Engineer: The target is the proline–tRNA ligase editing protein from unclassified Pelagibacteraceae.

Target sequence: MSINSVTKHLSEIAPDLIVIEHEKETASAEEAAEVHGVYVGQIVKTMALVVEDPILVMIAGDMKLDNKKYKTTFNKKAKMLNPEDTMKITSHPVGGVCPFGLPEKLKIYADISLNDYEKVIPAAGSRNSSVIVDRARLISLLDAKIIDVSVKK

Starting Fv, numbered sequentially along each chain: VH: EVQLLESGPELVRLGASVKVSCKASGYTFTDSLIYWVKQSHGKSLEWIGYINPAIDFISYNQKFKGKATLTVDKSSSTAFMHLNSLTSEDSAVYYCARRFITLSDDDGMQYWGQGTSVTVSS VL: DIVMTQAAPSVPVTPGESVSISCRSSKSVLKISGHYKLYWFLQRPGQSPQLLIYRSSNRASGVPDRFSGSGSGTAFTLRISKVEAEDVGVYYCMQRSDLSVTFGGGTKLDVK

Predicted structure:
């Protein structure tokens, strides 16, 4: 279901981007990095949060959300969507959230931590799928706004 | 069938360089990492580095940084290892090996090249 | 830097007997997923290494069931029951729990 919506969306906006399915789930950014043989910072974590409405924030896999920076940026305390609402709003399970294939348009933000690498690897709608994409292209395709809301883990 | 075919034996002079090739067949080249391993005569296996052809990511053993350079040519499904400034300590058999990008049964290095003998003479 | 140690450089064995080969890592090779990134290889004379065991305890395809792997933490064992003459060679453990890879020094199985 979620992979199908991501595949459909990518076929419309970037048909050369291929969803890669893995035989087993990757439960963490560290495991995903090991599978691909890359730095953890090249893995993209997409978090579903609420400001007024649901938003998506992308950060590098070796970073964590900083509550103080987030509050400065959004004038709100960071609040994660629960797993049930994450699925309803994004059509993606927790651990597989990505900004493609959404049932409704959301505001999408990219943390500056993604700037450390030319290529990045977001999830693609499931815990066992991913897309390899140029960072600049990812930001451009999503019309993502650049923010600074993370710190090193 | 998955195969890794390495280039043939090399006899090279001290201080020269050599480029070893590893041609992959029987699978989609970008679905796997290519590892390079050194084995001096009568010695253990020593990891040199690996390359992820899908994103041109390279991890080197620190010992081989500056000595070895790993590249790929995706159009020919071929991985290369370049060794510079050769000394007698570089005389060894060099293997390439494939690791599938997965957590499945093939996450080990099941497929190896036949090995390339490099002999450095004065 | 994870050092892999195989304390016995050689183990003599008579065909039909069982043997165990030990490997220790200087740090844990356990990943968050619950998998030990620990692998065993056999290199027969004049041949490339052959994968025997992946992720500590799983036999690779085509490997006879007389080979088994076990271990946890930092201590790992390859067991060969009913050794056959074709099992002669050098056995290596390997870890790849991060972006780097290290091999043990090898254990030669000397089949009499």
């Amino acid at each position: 279901m979620s992979i199908n919506s991501v595949t459909k969306h990518l076929s419309e906006i970037a048909p050369d981007l291929i969803v890669i399915e893995h035989e087993k789930e990757t439960a963490s950014a560290e495991e995903a990095a090991e599978v691909h043989g890359v730095y953890v910072g090249q893995i993209v974590k997409t978090m579903a949060l609420v400001v007024e409405d649901p938003i998506l924030v992308m950060i590098a896999g070796d970073m964590k959300l900083d509550n103080k920076k987030y509050k400065t940026t959004f004038n709100k305390k960071a609040k994660m969507l629960n797993p049930e609402d994450t699925m309803k709003i994004t059509s993606h399970p927790v651990g597989g959230v990505c900004p493609f294939g959404l049932p409704e348009k959301l505001k999408i933000y990219a943390d500056i931590s993604l700037n450390d690498y030319e290529k990045v690897i977001p999830a693609a709608g499931s815990r066992n799928s991913s897309v390899i994409v140029d960072r600049a292209r990812l930001i451009s395709l999503l019309d993502a706004k650049i923010i600074d809301v993370s710190v090193k883990k | 069938e998955v195969q890794l075919l390495e280039s043939g034996p090399e006899l090279v002079r001290l201080g020269a360089s050599v480029k070893v090739s590893c041609k992959a067949s029987g699978y989609t080249f970008t679905d796997s990492l290519i590892y390079w391993v050194k084995q001096s005569h009568g010695k253990s296996l020593e990891w040199i580095g690996y390359i992820n052809p899908a994103i041109d990511f390279i991890s080197y053993n620190q010992k081989f940084k500056g000595k070895a350079t790993l590249t790929v040519d995706k159009s020919s499904s071929t991985a290369f290892m370049h060794l510079n400034s050769l000394t007698s300590e570089d005389s060894a058999v060099y293997y390439c090996a494939r690791r599938f990008i997965t957590l499945s049964d093939d996450d080990g290095m099941q497929y190896w090249g036949q090995g390339t003998s490099v002999t450095v003479s004065s | 830097d994870i050092v892999m140690t195989q304390a016995a450089p050689s183990v003599p064995v008579t065909p039909g007997e069982s043997v165990s080969i030990s490997c220790r890592s200087s740090k844990s090779v356990l990943k968050i997923s619950g998998h030990y990134k620990l692998y065993w290889f056999l290199q027969r004379p004049g041949q490339s290494p052959q994968l025997l065991i992946y992720r500590s305890s799983n036999r690779a395809s085509g490997v006879p069931d007389r080979f088994s792997g076990s271990g946890s933490g930092t201590a790992f064992t390859l067991r060969i029951s009913k050794v056959e003459a074709e099992d002669v060679g050098v056995y290596y453990c390997m870890q790849r729990s991060d972006l780097s890879v290290t091999f043990g020094g090898g254990t030669k199985l000397d089949v009499k």

Analyst: The structures and binding effects, however plausible, are predictions rather than measurements.

Engineer: Does binding get worse or better with VH D106S/VL R96K?

Analyst: Better, most likely, so this becomes the template. The starting Fv has no reliable pose. Neither new residue, in VH CDR3 or VL CDR3, holds a steady target contact, so contacts leave the gain unexplained.

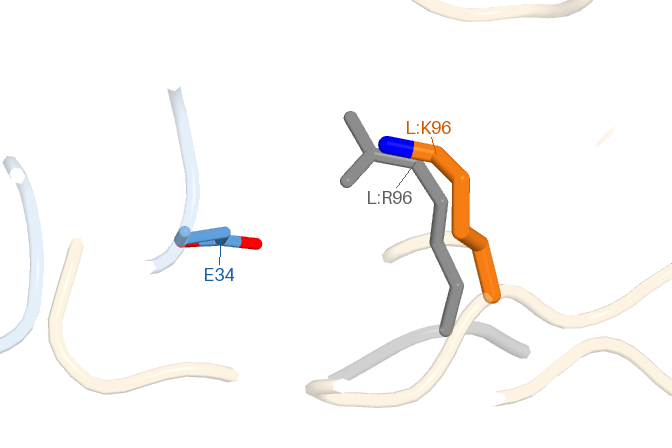
VL R96K near target E34, with the old side chain gray, the new one orange and the target blue. Here and below, any dashes link polar atoms that lie close in one sampled model; the text follows the consensus of the predictions, so the two can differ.

Engineer: Does VH Y50S/F57V make a better or a worse binder?

Analyst: A far worse one, by prediction, and the template stays. In CDR2, VH Y50 packs against target G37 and hydrogen-bonds to its backbone, while VH F57 covers target G37, V38 and Y39. With both rings gone, no convincing pose emerges, perhaps because smaller side chains cannot span that surface.

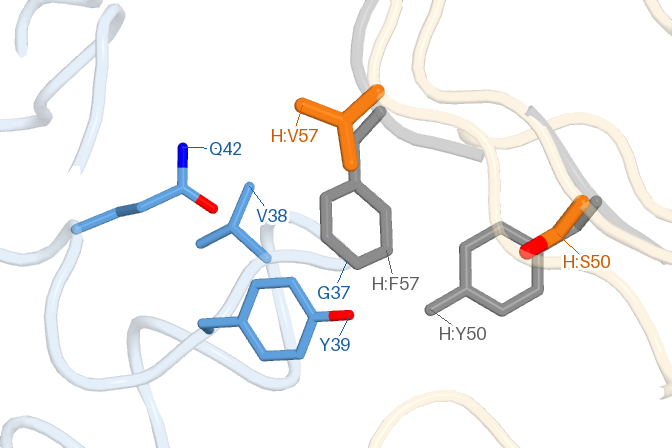
VH Y50S/F57V with target G37, V38, Y39 and Q42.

Engineer: Would VL K31E be a step backward?

Analyst: No, a predicted step forward, and it is kept. The CDR1 lysine only grazes target E34, and the glutamate has no lasting contact. The benefit may be indirect, since VH S104 gains backbone and side-chain hydrogen bonds to target E23.

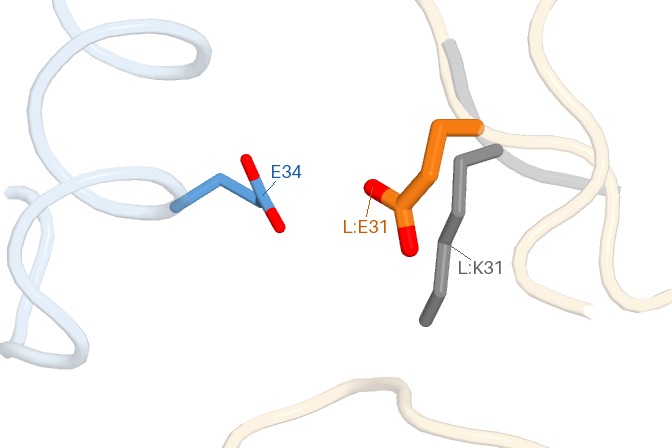
VL K31E near target E34.

Engineer: How does VH S104V/VL K37L bind compared with the template?

Analyst: More tightly in the model, so both carry forward. VH V104 loses serine's side-chain hydrogen bond to target E23, keeps the backbone one, and packs against target E23 and K24. VL L37 still rests on target E34, shedding both a salt bridge to it and a like-charge encounter with target K24. VL I32 and S33 also engage target E31. Nonpolar contact with these long charged side chains may help, though neither substitution is isolated.

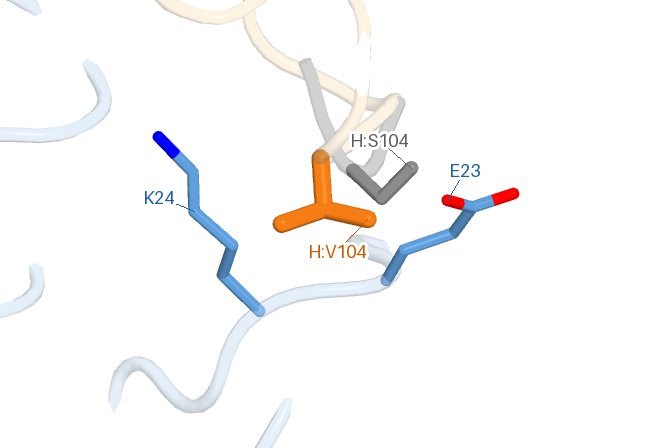
VH S104V with target E23 and K24.

Engineer: Does VH L33E/VL R55S help or harm binding?

Analyst: It harms predicted binding badly and is dropped. VH L33, in CDR1, brushes target H36 and G37, and VL R55, in CDR2, lies near the like-charged target K24. The variant has no dependable pose, and those sparse contacts do not reveal why.

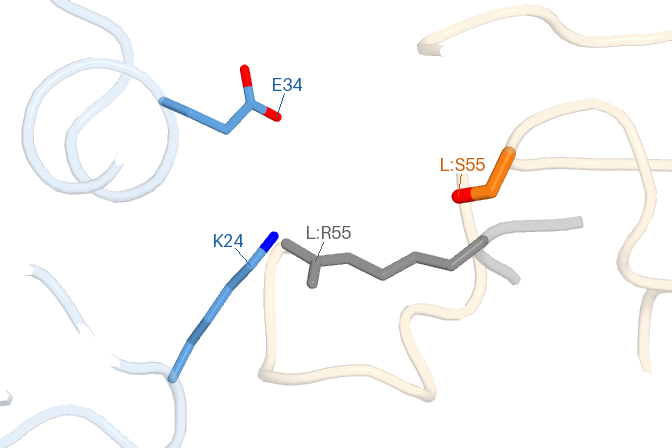
VL R55S with target K24 and E34.

Engineer: Is binding worse or better with VH R99G/M109L?

Analyst: Much worse, most likely, so the template stands. In CDR3, VH R99 salt-bridges to target E34 and hydrogen-bonds to the backbone of target E34 and V35, despite the nearby positive K24. VH M109 has no steady contact. Glycine cannot replace the arginine's bonds, which may explain why the pose becomes uncertain.

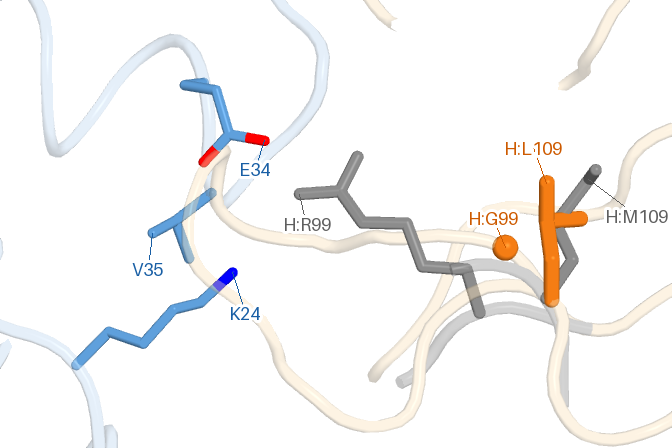
VH R99G/M109L laid onto the earlier pose, with target K24, E34 and V35.

Engineer: Is VH P53V a better or a worse binder?

Analyst: A better one, as modelled, and it becomes the template. Neither side chain at this CDR2 position touches the target consistently. However, VH I101 now packs against target H36, and VL R55 against target K24, so replacing the rigid proline may let the loops settle differently.

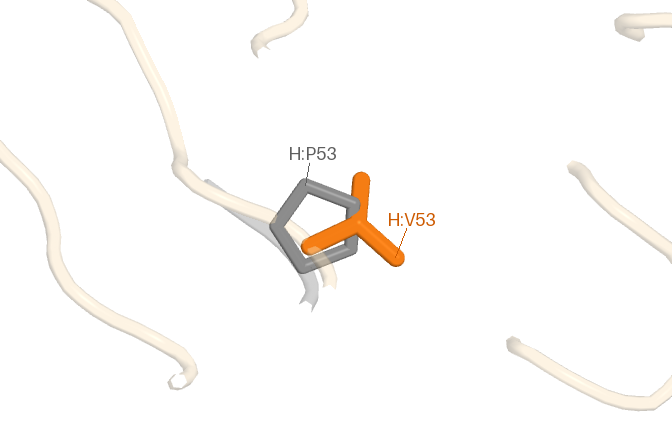
VH P53V, with no target residue close enough to draw.

Engineer: Would VH I55F/VL L37V set the design back?

Analyst: Yes, predicted binding worsens sharply, and both are discarded. VH I55 lies against target strand residues K119 and I132, and VL L37 against target E34. No trustworthy pose remains. Phenylalanine may crowd the first site, or valine may fall short of the second.

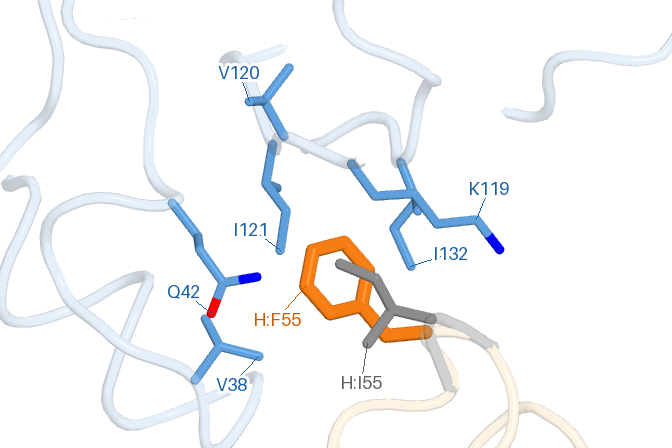
VH I55F with target V38, Q42, K119, I121 and I132.

Engineer: How does VH Y50N/F57L compare with the template?

Analyst: It is expected to bind more weakly, so it is set aside. VH L57 still covers target V38 and Y39, but both positions lose target G37, including the tyrosine's hydrogen bond. VL I32 gains target E30, while VL R55 loses a salt bridge to target E34. As in the earlier step here, the aromatic pair seems to fit better.

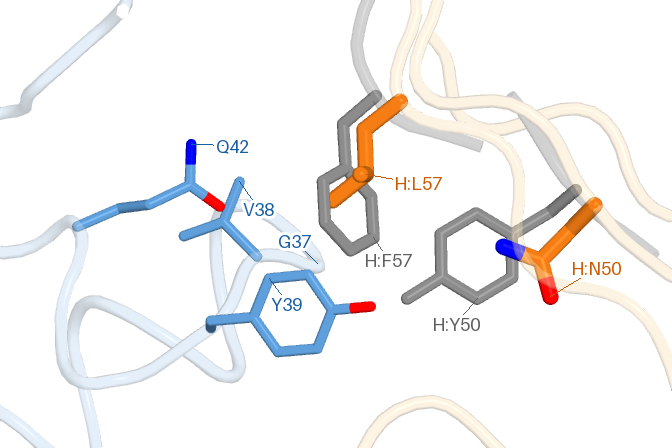
VH Y50N/F57L with target G37, V38, Y39 and Q42.

Engineer: Does VH L33P help or harm?

Analyst: It harms greatly in the prediction, leaving the template unchanged. The leucine now packs against target H36, whereas proline yields no reliable pose. Proline is shorter and lacks a backbone NH, so it may disturb both that contact and the local fold.

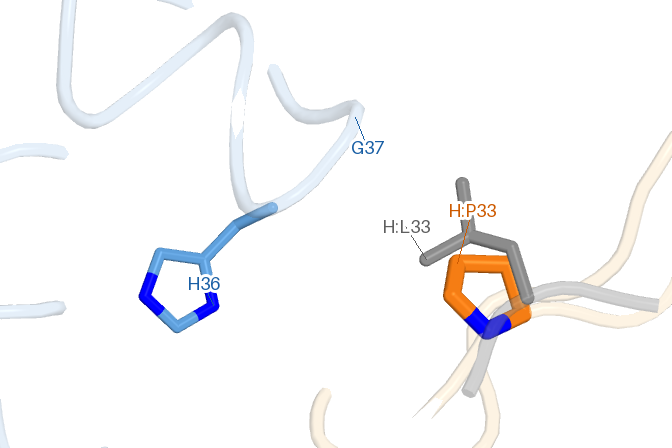
VH L33P laid onto the earlier pose, with target H36 and G37.

Engineer: Does binding get worse or better with VH T102N/VL S33R?

Analyst: Far worse, most likely, and neither is kept. VH N102 preserves the backbone hydrogen bond with target E23. VL R33 trades serine's hydrogen bond to target E31 for salt bridges with E25 and E31, but approaches target R127. VH I101 also loses target H36. Repulsion and lost packing may outweigh the new bridges.

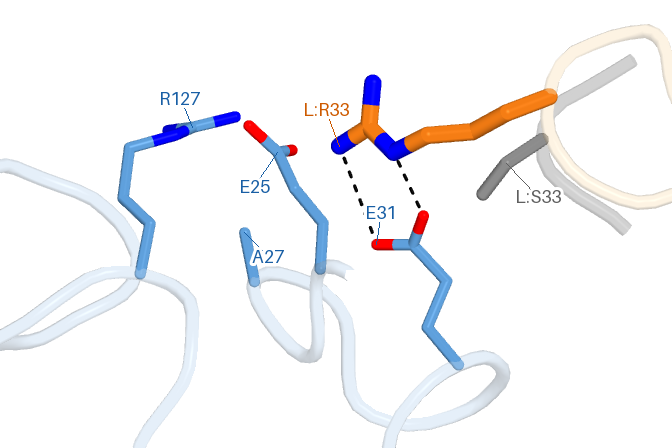
VL S33R with target E25, A27, E31 and R127.

Engineer: Does VH D107E/VL R55P give a better or a worse binder?

Analyst: A much worse one, computationally, so the template holds. VH D107 bridges to target K24 and VL R55 to target E34, each also near a like charge. Neither replacement keeps a steady contact. VH L103 picks up target E21 and H22, while VH I101 loses H36 and VH V104 loses E23. The complementary charges may help hold CDR3 in place.

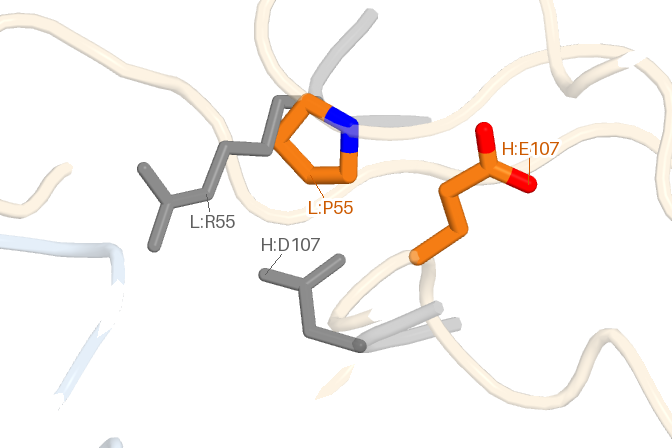
VH D107E/VL R55P, with the old binder laid onto the new pose and no target residue close enough to draw.

Engineer: Would VH L33I/N52S be a step backward?

Analyst: No, a modelled step forward, and both join the template. VH I33 lightly touches target V35, H36 and G37, where leucine packs against H36. VH S52 retains asparagine's hydrogen bond to the target H36 backbone. VH D56 gains a salt bridge with target K119, suggesting that CDR2 sits more favorably, though the credit cannot be divided.

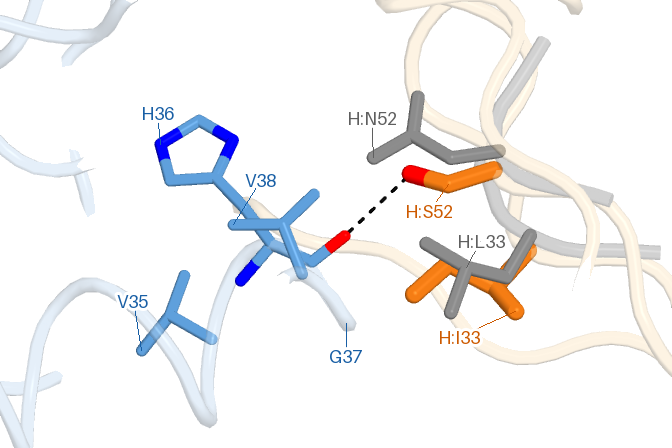
VH L33I/N52S with target V35, H36, G37 and V38.

Engineer: How does VH L103P/D107Q bind relative to the template?

Analyst: Far more weakly, by prediction, so it is dropped. VH P103 extends leucine's contact with target E23 to E21 and H22, but VH T102 and V104 lose their backbone hydrogen bonds to E23. Neutral VH Q107 loses the bridge to target K24. Extra packing apparently cannot make up for those bonds.

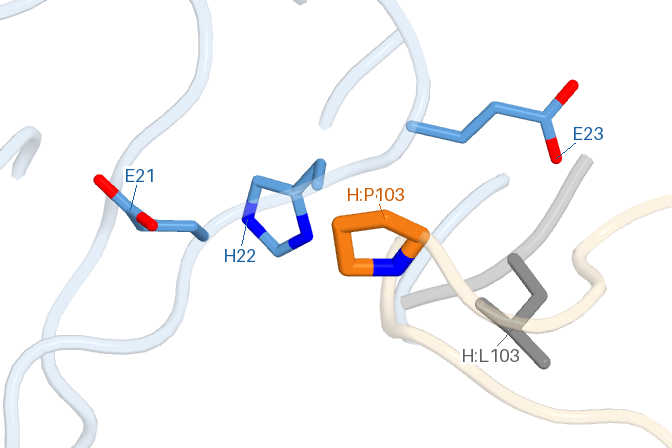
VH L103P with target E21, H22 and E23.

Engineer: Does VH T102K/VL R55N help or harm?

Analyst: It harms predicted binding severely and is not kept. VH K102 retains the backbone bond with target E23 and adds packing against target I20. VL N55 loses arginine's contacts with target K24 and E34. VH R99 gains a bridge to E34, but VH I101 loses target H36. Losing VL R55 may matter, although every substitution there comes with another change.

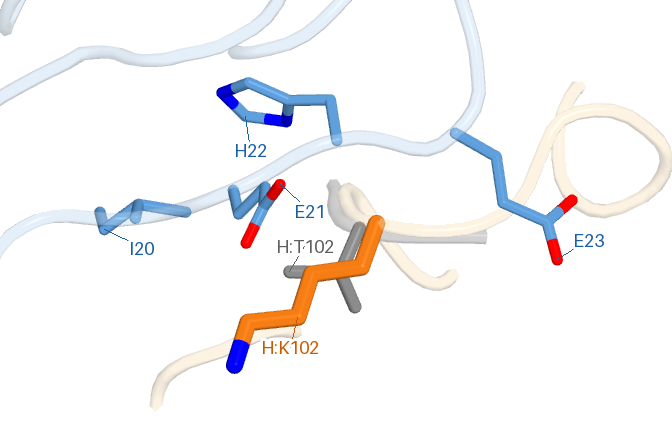
VH T102K with target I20, E21, H22 and E23.

Engineer: Which design comes out best, and what does this target want?

Analyst: The design carrying VH L33I/N52S/P53V/S104V/D106S and VL K31E/K37L/R96K has a confident pose and far better predicted binding than the start.

Its sequence: VH: EVQLLESGPELVRLGASVKVSCKASGYTFTDSIIYWVKQSHGKSLEWIGYISVAIDFISYNQKFKGKATLTVDKSSSTAFMHLNSLTSEDSAVYYCARRFITLVDSDGMQYWGQGTSVTVSS VL: DIVMTQAAPSVPVTPGESVSISCRSSKSVLEISGHYLLYWFLQRPGQSPQLLIYRSSNRASGVPDRFSGSGSGTAFTLRISKVEAEDVGVYYCMQKSDLSVTFGGGTKLDVK

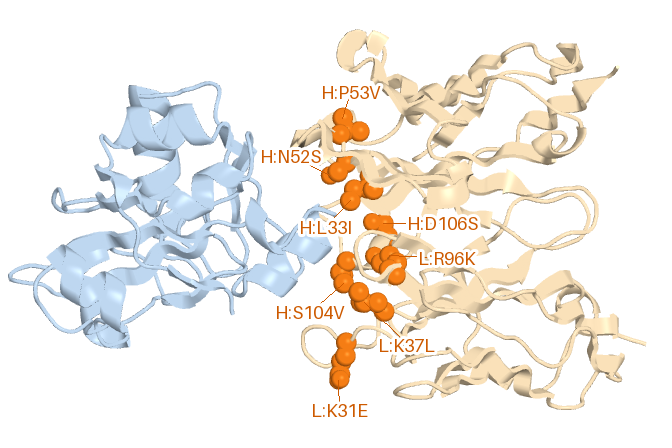
The final complex, with the target pale blue, the binder pale orange and side chains that differ from the start as orange spheres.

Analyst: The predictions favor aromatic VH Y50 and F57 over the target's G37–Y39 loop, with aliphatic VH I55 against target V38, K119, I121 and I132. VH S52 supplies a hydrogen bond to target H36, and VH D56 a negative charge for K119.

In VH CDR3, they favor R99 bonding to the target E34 and V35 backbone, nonpolar I101 against target I20, V35 and H36, and backbone hydrogen bonds from T102 and V104 to target E23.

Around the target's charged patch, they favor VH D107 opposite K24, VL R55 and K96 opposite E34, nonpolar VL I32 and L37 along the E31–E34 helix, and small, polar VL S33 at E31.

They disfavor proline at VH 33 and, with less certainty because the substitutions are paired, shrinking the aromatics, enlarging VH I55, replacing VH R99, VH D107 or VL R55, disrupting the CDR3 backbone bonds, and placing a positive charge near target R127.